# Fitting a nanobody to an acidic, partly oily surface

How do you grip a surface where carboxylates sit right beside hydrophobic side chains? Acids want hydrogen bonds or counter-charges, while their oily neighbours want to be covered. That is the problem posed by this site on immunity protein 35 of a Chitinophaga polymorphic toxin system.

The target: MSMITLDDAINIAREYLHSVRVTPPLELELLLDDVIEFEYGWVFFYQSKEYLKTGDILDALGGNAPIIVNKFDGSLHITGTAHPVEKYISDYVKDLKK

The starting nanobody: QVQLVESGGGLVQAGGSLRLSCGASGTLFSSAILGWYRQASGKQRELVASILSSGLTYYADSVKGRFTISRDNAKNTVYLQMNSLKPEDTAVYYCKALQVGRFGPASYWGQGTQVTVSS

The predicted pose of the binder on its target:
Amino acid sequence: MSMITLDDAINIAREYLHSVRVTPPLELELLLDDVIEFEYGWVFFYQSKEYLKTGDILDALGGNAPIIVNKFDGSLHITGTAHPVEKYISDYVKDLKK
Amino acid sequence: QVQLVESGGGLVQAGGSLRLSCGASGTLFSSAILGWYRQASGKQRELVASILSSGLTYYADSVKGRFTISRDNAKNTVYLQMNSLKPEDTAVYYCKALQVGRFGPASYWGQGTQVTVSS
Repeated sequence: MSMITLDDAINIAREYLHSVRVTPPLELELLLDDVIEFEYGWVFFYQSKEYLKTGDILDALGGNAPIIVNKFDGSLHITGTAHPVEKYISDYVKDLKK
Repeated sequence: QVQLVESGGGLVQAGGSLRLSCGASGTLFSSAILGWYRQASGKQRELVASILSSGLTYYADSVKGRFTISRDNAKNTVYLQMNSLKPEDTAVYYCKALQVGRFGPASYWGQGTQVTVSS
């Protein structure tokens, strides 16, 4: 079974980020040093570009749920911020097996 | 503020075994996701194995069944047991810790340890 590459997944996640609308408007960037790979895909984190430049907490985006990209079909799943990321990974895997 | 130090690398004959250790200094949250990566000369760094705080593991297909990742949270240490070593396992092996805090994730890398498997 052919899998997509990490580069493919990055492109998918970036296209999603272009669609995200936040208030106030912020430019967003993937945190490519912080990728979690698991059996069915990758988890990407993201943040405002301004916070990444300044380190100023006032520039930080809140509520920025990590994104899962499936390595087999390229589908994208938005997680949440209410639980540890590992719970979202576990729930995602359970949902795939239904 | 977190430093990771790998040990246990070296030269080994094909078919042999090595155990890598990675100790963390500083504050390492018990919820960290820990992993081993490797980079062979002229190649991109690749994930070898990872272990979540829950104990859930992932292995690259090339090492599945031969390598075992484990963690000891009391010692802030992650291990990689490498059995049935092959020349293609030759690489610099890196430890990685990813912590997700209030303001997002942070990743920490070790400096690497060389593993060389001779035929």

Residues are numbered sequentially along each chain, not by an antibody scheme. All structures here are modelled, and the effect of each change is deduced from how a model rates the interface, not from experiment.

At the start, the binder's CDR2 loop meets target F38, E39 and E86, while CDR3 lies against target L31, D33, D34, I36, F45 and I57. Each mutant is built on the best design so far and compared with it. Only improvements are carried forward.

## S50->N

Problem: What does an amide do at this CDR2 position?

Solution: The mutant is a better predicted binder, and N50 stays. Serine only grazes target E37, whereas the longer asparagine hydrogen-bonds to its backbone. Binder Y58 also gains a bond to target K71.

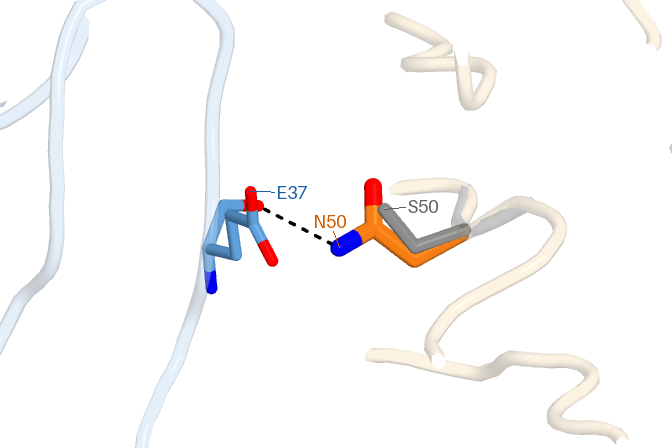
S50->N beside target E37, with the old side chain gray, the new one orange and the target blue. In every panel, a dashed line is a polar contact in that particular model; only those that persist from model to model count as bonds in the text.

## S54->D/V100->T/F103->N/G104->P

Problem: How does this reworking of CDR2 and CDR3 fare?

Solution: It is predicted to be beneficial, and all four changes are kept. F103 rested on target I57; N103 instead hydrogen-bonds to target Q47, N64 and the L61 backbone. P104 packs against target Y51 and L52, where glycine had no stable contact, and T100 adds target V85 to its F45 contact. D54 gives up serine's bonds to target E86. The CDR3 gains plausibly outweigh that loss, but no change is tested alone.

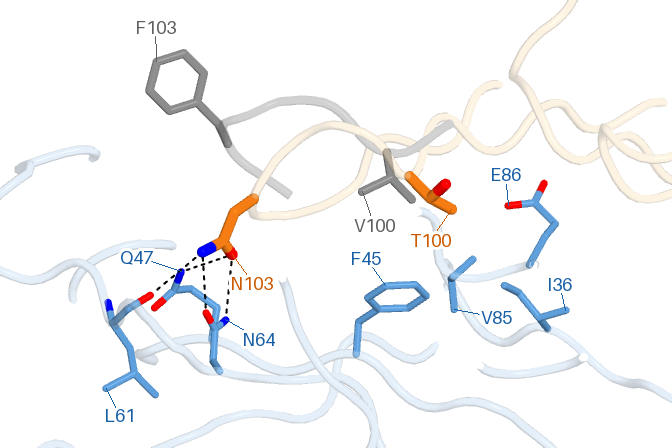
F103->N and V100->T among target F45, Q47, L61, N64 and V85.

## S53->A/S107->F

Problem: Can two serines go nonpolar?

Solution: This is a far poorer predicted binder, with no reliable pose. In CDR2, S53 hydrogen-bonded to target E86; in CDR3, S107 bonded to target D34 and the D33 backbone. Neither replacement has a hydroxyl to offer.

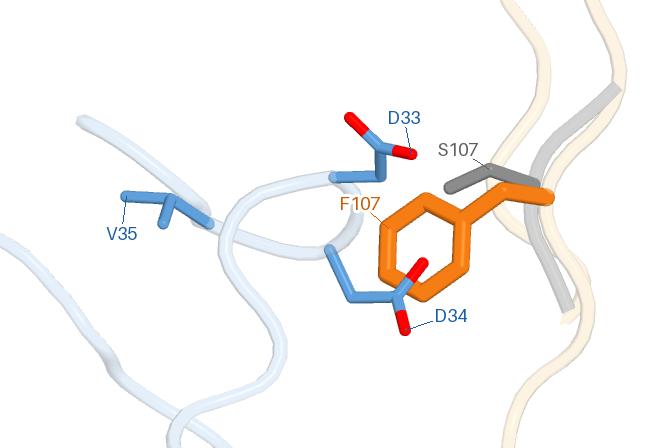
S107->F overlaid on the earlier pose, near target D33, D34 and V35.

## Y58->F/P104->Y

Problem: What if CDR2 loses a hydroxyl and CDR3 gains a tyrosine?

Solution: The pair is predicted to be strongly deleterious. F58 still covers target E37, F38 and E39 but loses the hydrogen bonds to E37 and K71. Y104 keeps only target Y51, and binder N103 loses its bonds, perhaps because proline was shaping the loop.

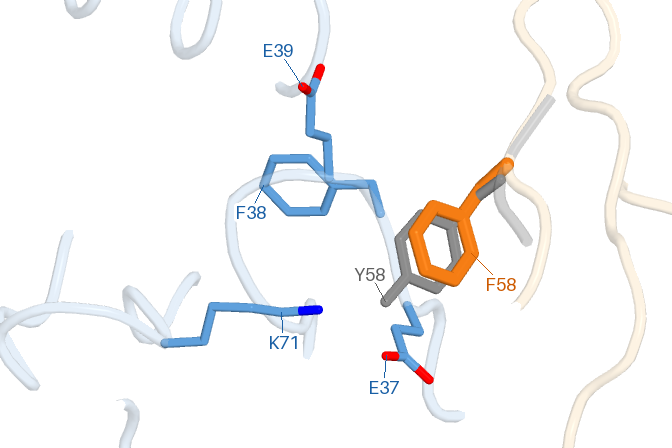
Y58->F beside target E37, F38, E39 and K71.

## L56->M/G101->R

Problem: What do longer side chains do in CDR2 and CDR3?

Solution: They give a better predicted binder, and both are carried forward. Neither old residue held a stable contact. M56 now reaches I89 on a target helix, and R101 lies against target P84. Either or both may help by extending the packing.

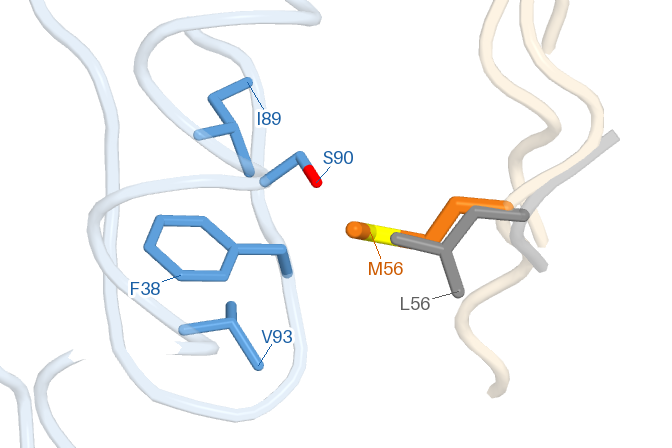
L56->M near target F38, I89, S90 and V93.

## D54->Y/P105->L

Problem: How does extra bulk in both loops fare?

Solution: The mutant is a poorer predicted binder. Y54 adds target K87 to its E86 contact, and L105 touches target L31, D34 and F45, as proline did. Binder K96 and R101 gain salt bridges, but P104 leaves target L52 and S107 leaves target D33. Those CDR3 losses may matter more.

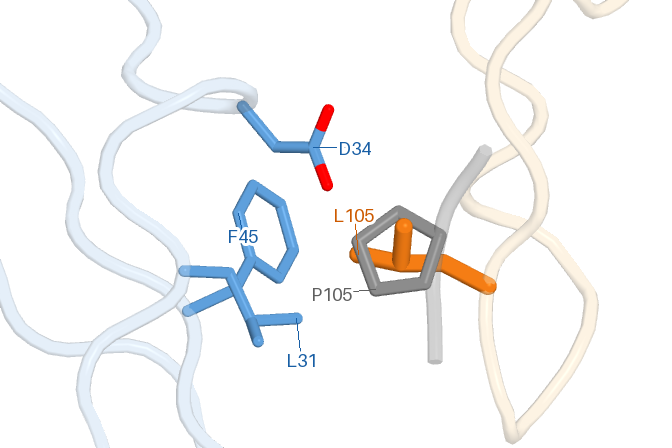
P105->L against target L31, D34 and F45.

## L98->E/P105->L

Problem: What if that leucine comes with a glutamate in CDR3?

Solution: Predicted binding falls sharply, and the model cannot place the binder confidently. L98 lay against target D34 and I36, so glutamate would face an acid and a hydrophobe. That is a likely culprit, though L105 may contribute.

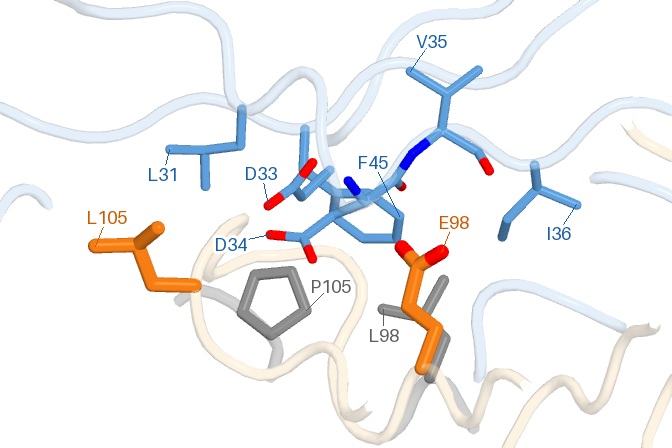
L98->E and P105->L overlaid on the earlier pose, near target L31, D34, I36 and F45.

## P105->I/A106->Y

Problem: How do two larger CDR3 neighbours behave?

Solution: They are predicted to be neutral and are not kept. I105 preserves proline's three target partners, while Y106 loses alanine's faint touch on target D34. The K96 and R101 salt bridges appear again, but other contacts slip.

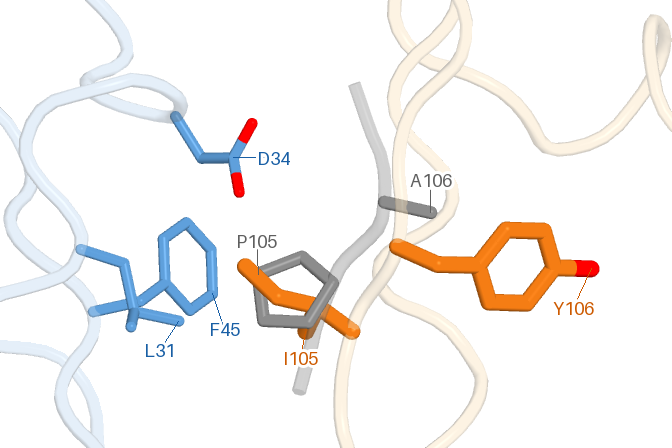
P105->I and A106->Y near target L31, D34 and F45.

## S31->R

Problem: What does a positive charge do in CDR1?

Solution: Predicted binding is essentially unchanged. Like serine, arginine only brushes target E86 and forms no salt bridge.

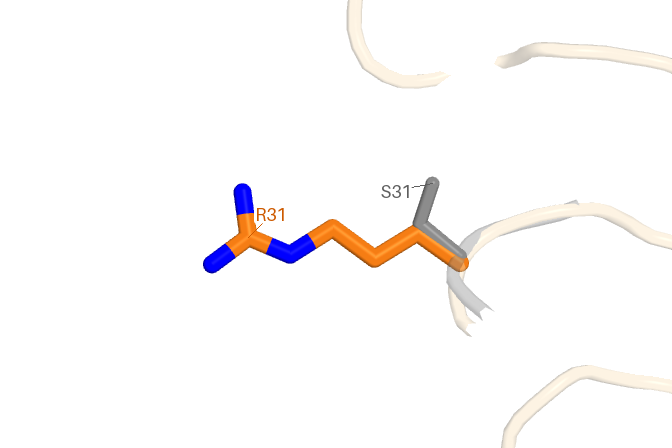
S31->R, with no target residue close enough to draw.

## S31->T/I33->V/P105->A/A106->K

Problem: What happens when CDR1 and CDR3 change together?

Solution: The set is predicted to be neutral. Binder V33 keeps target I36 but loses E86, and A105 keeps target D34 and F45 but loses L31. T31 and K106 make little or no contact. These positions appear tolerant.

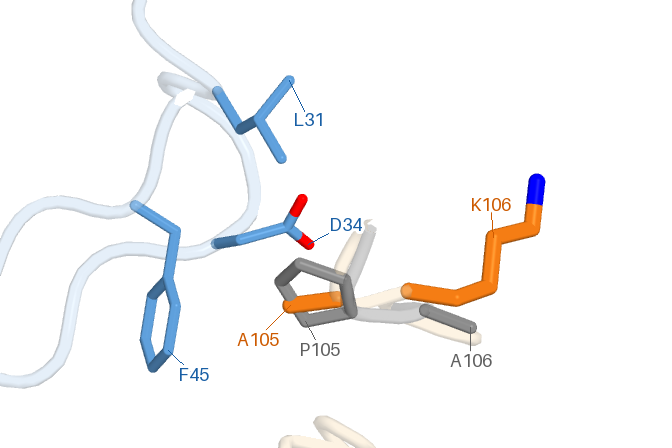
P105->A and A106->K near target L31, D34 and F45.

## L98->D

Problem: Can aspartate stand in for this CDR3 leucine?

Solution: It makes a much poorer predicted binder. The packing on target D34 and I36 disappears and the pose shifts, costing contacts at binder M56, Y58 and K96. This lone change supports the suspicion that position 98 rejects acids.

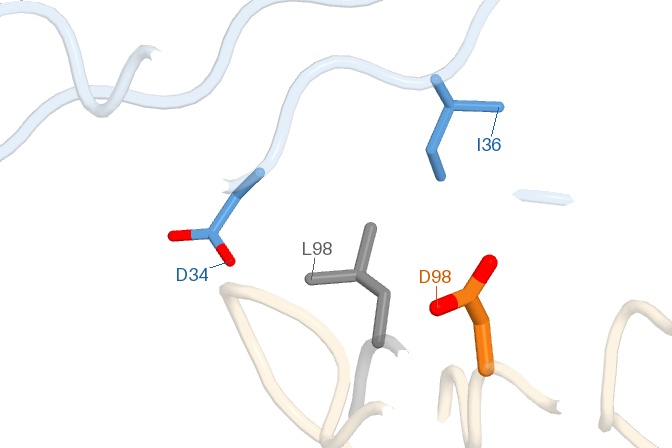
L98->D beside target D34 and I36.

## Y58->N/K96->N

Problem: How do asparagines fare in place of two long side chains?

Solution: The changes are predicted to be deleterious. N58 touches target F38 and bonds to the E39 backbone, but loses tyrosine's bonds to E37 and K71. In CDR3, N96 loses lysine's bond to the target D33 backbone. Both may simply be too short.

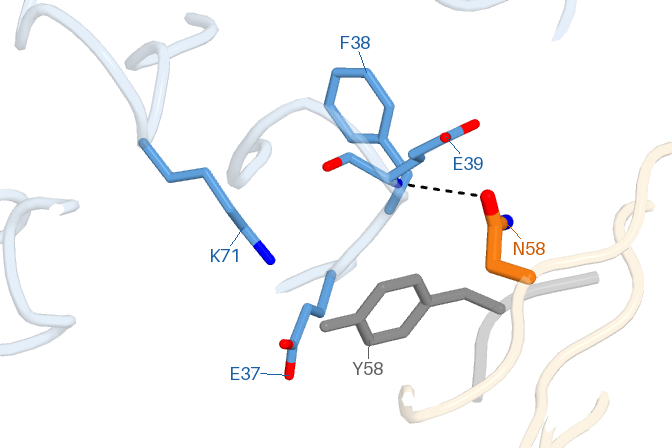
Y58->N near target E37, F38, E39 and K71.

## I33->S/L52->P/D54->R/T100->V

Problem: What comes of changing all three loops?

Solution: The result is a far poorer predicted binder without a trustworthy pose. Binder I33, L52 and D54 all packed against target E86, and T100 against target F45 and V85. Proline could distort CDR2, but the blame cannot be assigned.

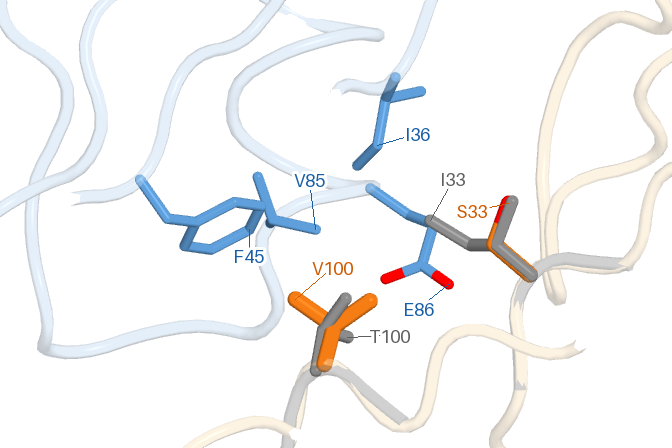
I33->S and T100->V overlaid on the earlier pose, near target I36, F45, V85 and E86.

## S53->H

Problem: Can histidine do this CDR2 serine's job?

Solution: The swap is predicted to be deleterious. The backbone bond to target E86 survives, but the side-chain bond gives way to plain packing. A small hydroxyl seems to suit this carboxylate better.

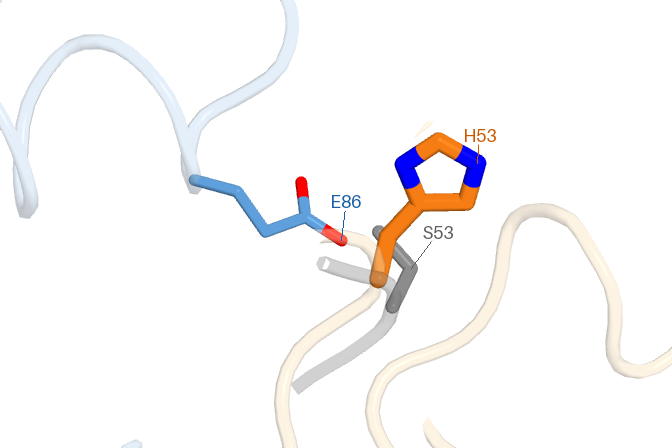
S53->H beside target E86.

## Y58->E

Problem: What does a carboxylate do in the tyrosine's place?

Solution: This mutant is a poorer predicted binder. E58 still touches target E37 and F38, but loses the bonds to E37 and K71 and sits close to E37's negative charge, which probably repels it.

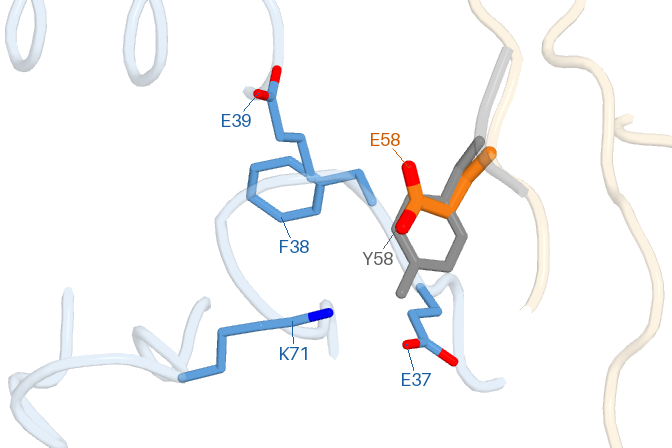
Y58->E near target E37, F38, E39 and K71.

## N103->A/S107->G

Problem: What if two polar CDR3 side chains are trimmed?

Solution: Trimming is predicted to be deleterious. A103 loses the bonds to target Q47, L61 and N64, and G107 loses those to target D33 and D34. Either loss could explain the drop.

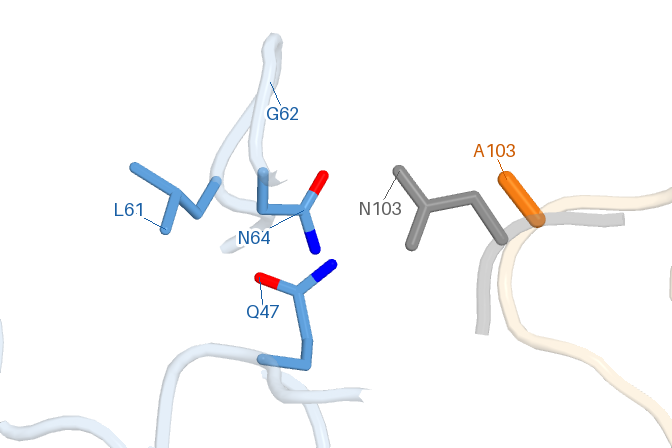
N103->A near target Q47, L61, G62 and N64.

## N50->S/M56->L/T100->V/A106->S

Problem: How do three reversions and a new CDR3 serine fare?

Solution: They yield a much poorer predicted binder. S50 loses the bond to the target E37 backbone, L56 misses target I89, and V100 keeps target V85 but not F45. S106 only skims target D34. The drop fits the undoing of earlier gains.

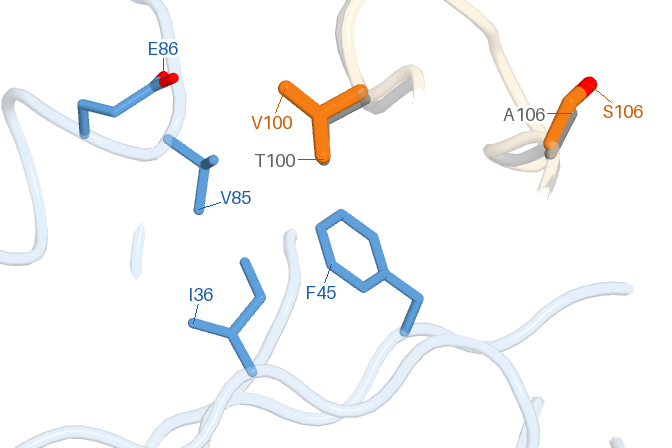
T100->V and A106->S, with target I36, F45, V85 and E86.

## I33->N/S53->D/T100->R/P105->H

Problem: What do polar and charged replacements across the loops do?

Solution: They are predicted to be strongly deleterious, and no dependable pose emerges. D53 would put an acid against target E86, while R100 and H105 would bring bulky polar groups to target F45. Any of these could be responsible.

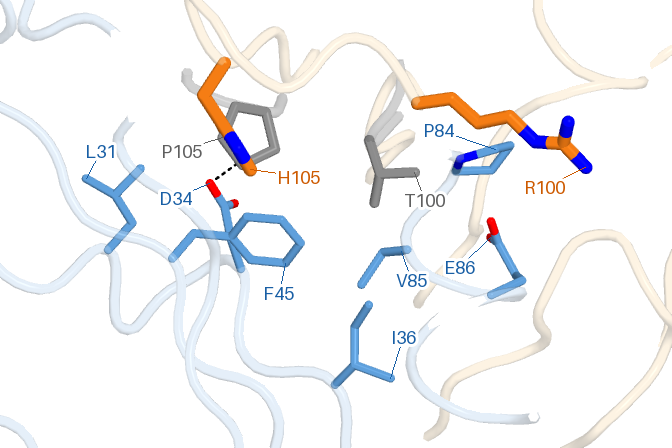
T100->R and P105->H overlaid on the earlier pose, near target L31, D34, F45 and V85.

## I33->G

Problem: What if this CDR1 side chain goes altogether?

Solution: Its removal is predicted to be neutral. Packing on target I36 and E86 vanishes, while binder R101 gains a salt bridge to E86. Either that compensates or the isoleucine contributes little.

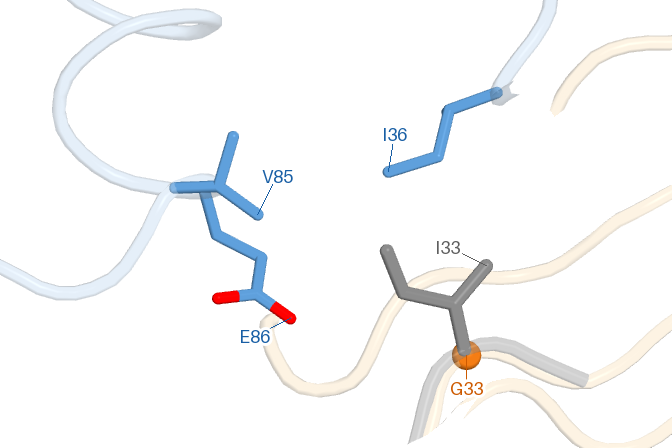
I33->G near target I36, V85 and E86.

## What this target wants

The best design overall carries S50->N/S54->D/L56->M/V100->T/G101->R/F103->N/G104->P. It is a far better predicted binder than the start, with a confidently modelled interface.

Its sequence: QVQLVESGGGLVQAGGSLRLSCGASGTLFSSAILGWYRQASGKQRELVANILSDGMTYYADSVKGRFTISRDNAKNTVYLQMNSLKPEDTAVYYCKALQTRRNPPASYWGQGTQVTVSS

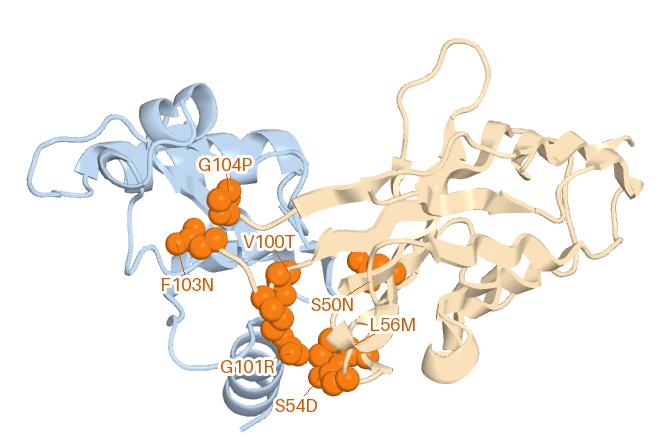
The final complex, with the target pale blue, the binder pale orange and the changed side chains as orange spheres.

The predictions favor uncharged hydrogen-bonding groups in CDR2: N50 for the target E37 backbone, a small hydroxyl at 53 for target E86, and Y58 for target E37 and K71. They also favor hydrophobic L98 against target I36.

Supported only by combined changes are N103 and S107 as CDR3's polar contacts, and M56, T100, R101 and P104 as packing against target I89, F45, V85, P84, Y51 and L52. Binder positions 31, 33, 105 and 106 look more forgiving.

The predictions argue against acids at binder 58 and 98, and against stripping the hydrogen-bonding side chains. New salt bridges are no guarantee either, since they appear in neutral and poorer mutants alike.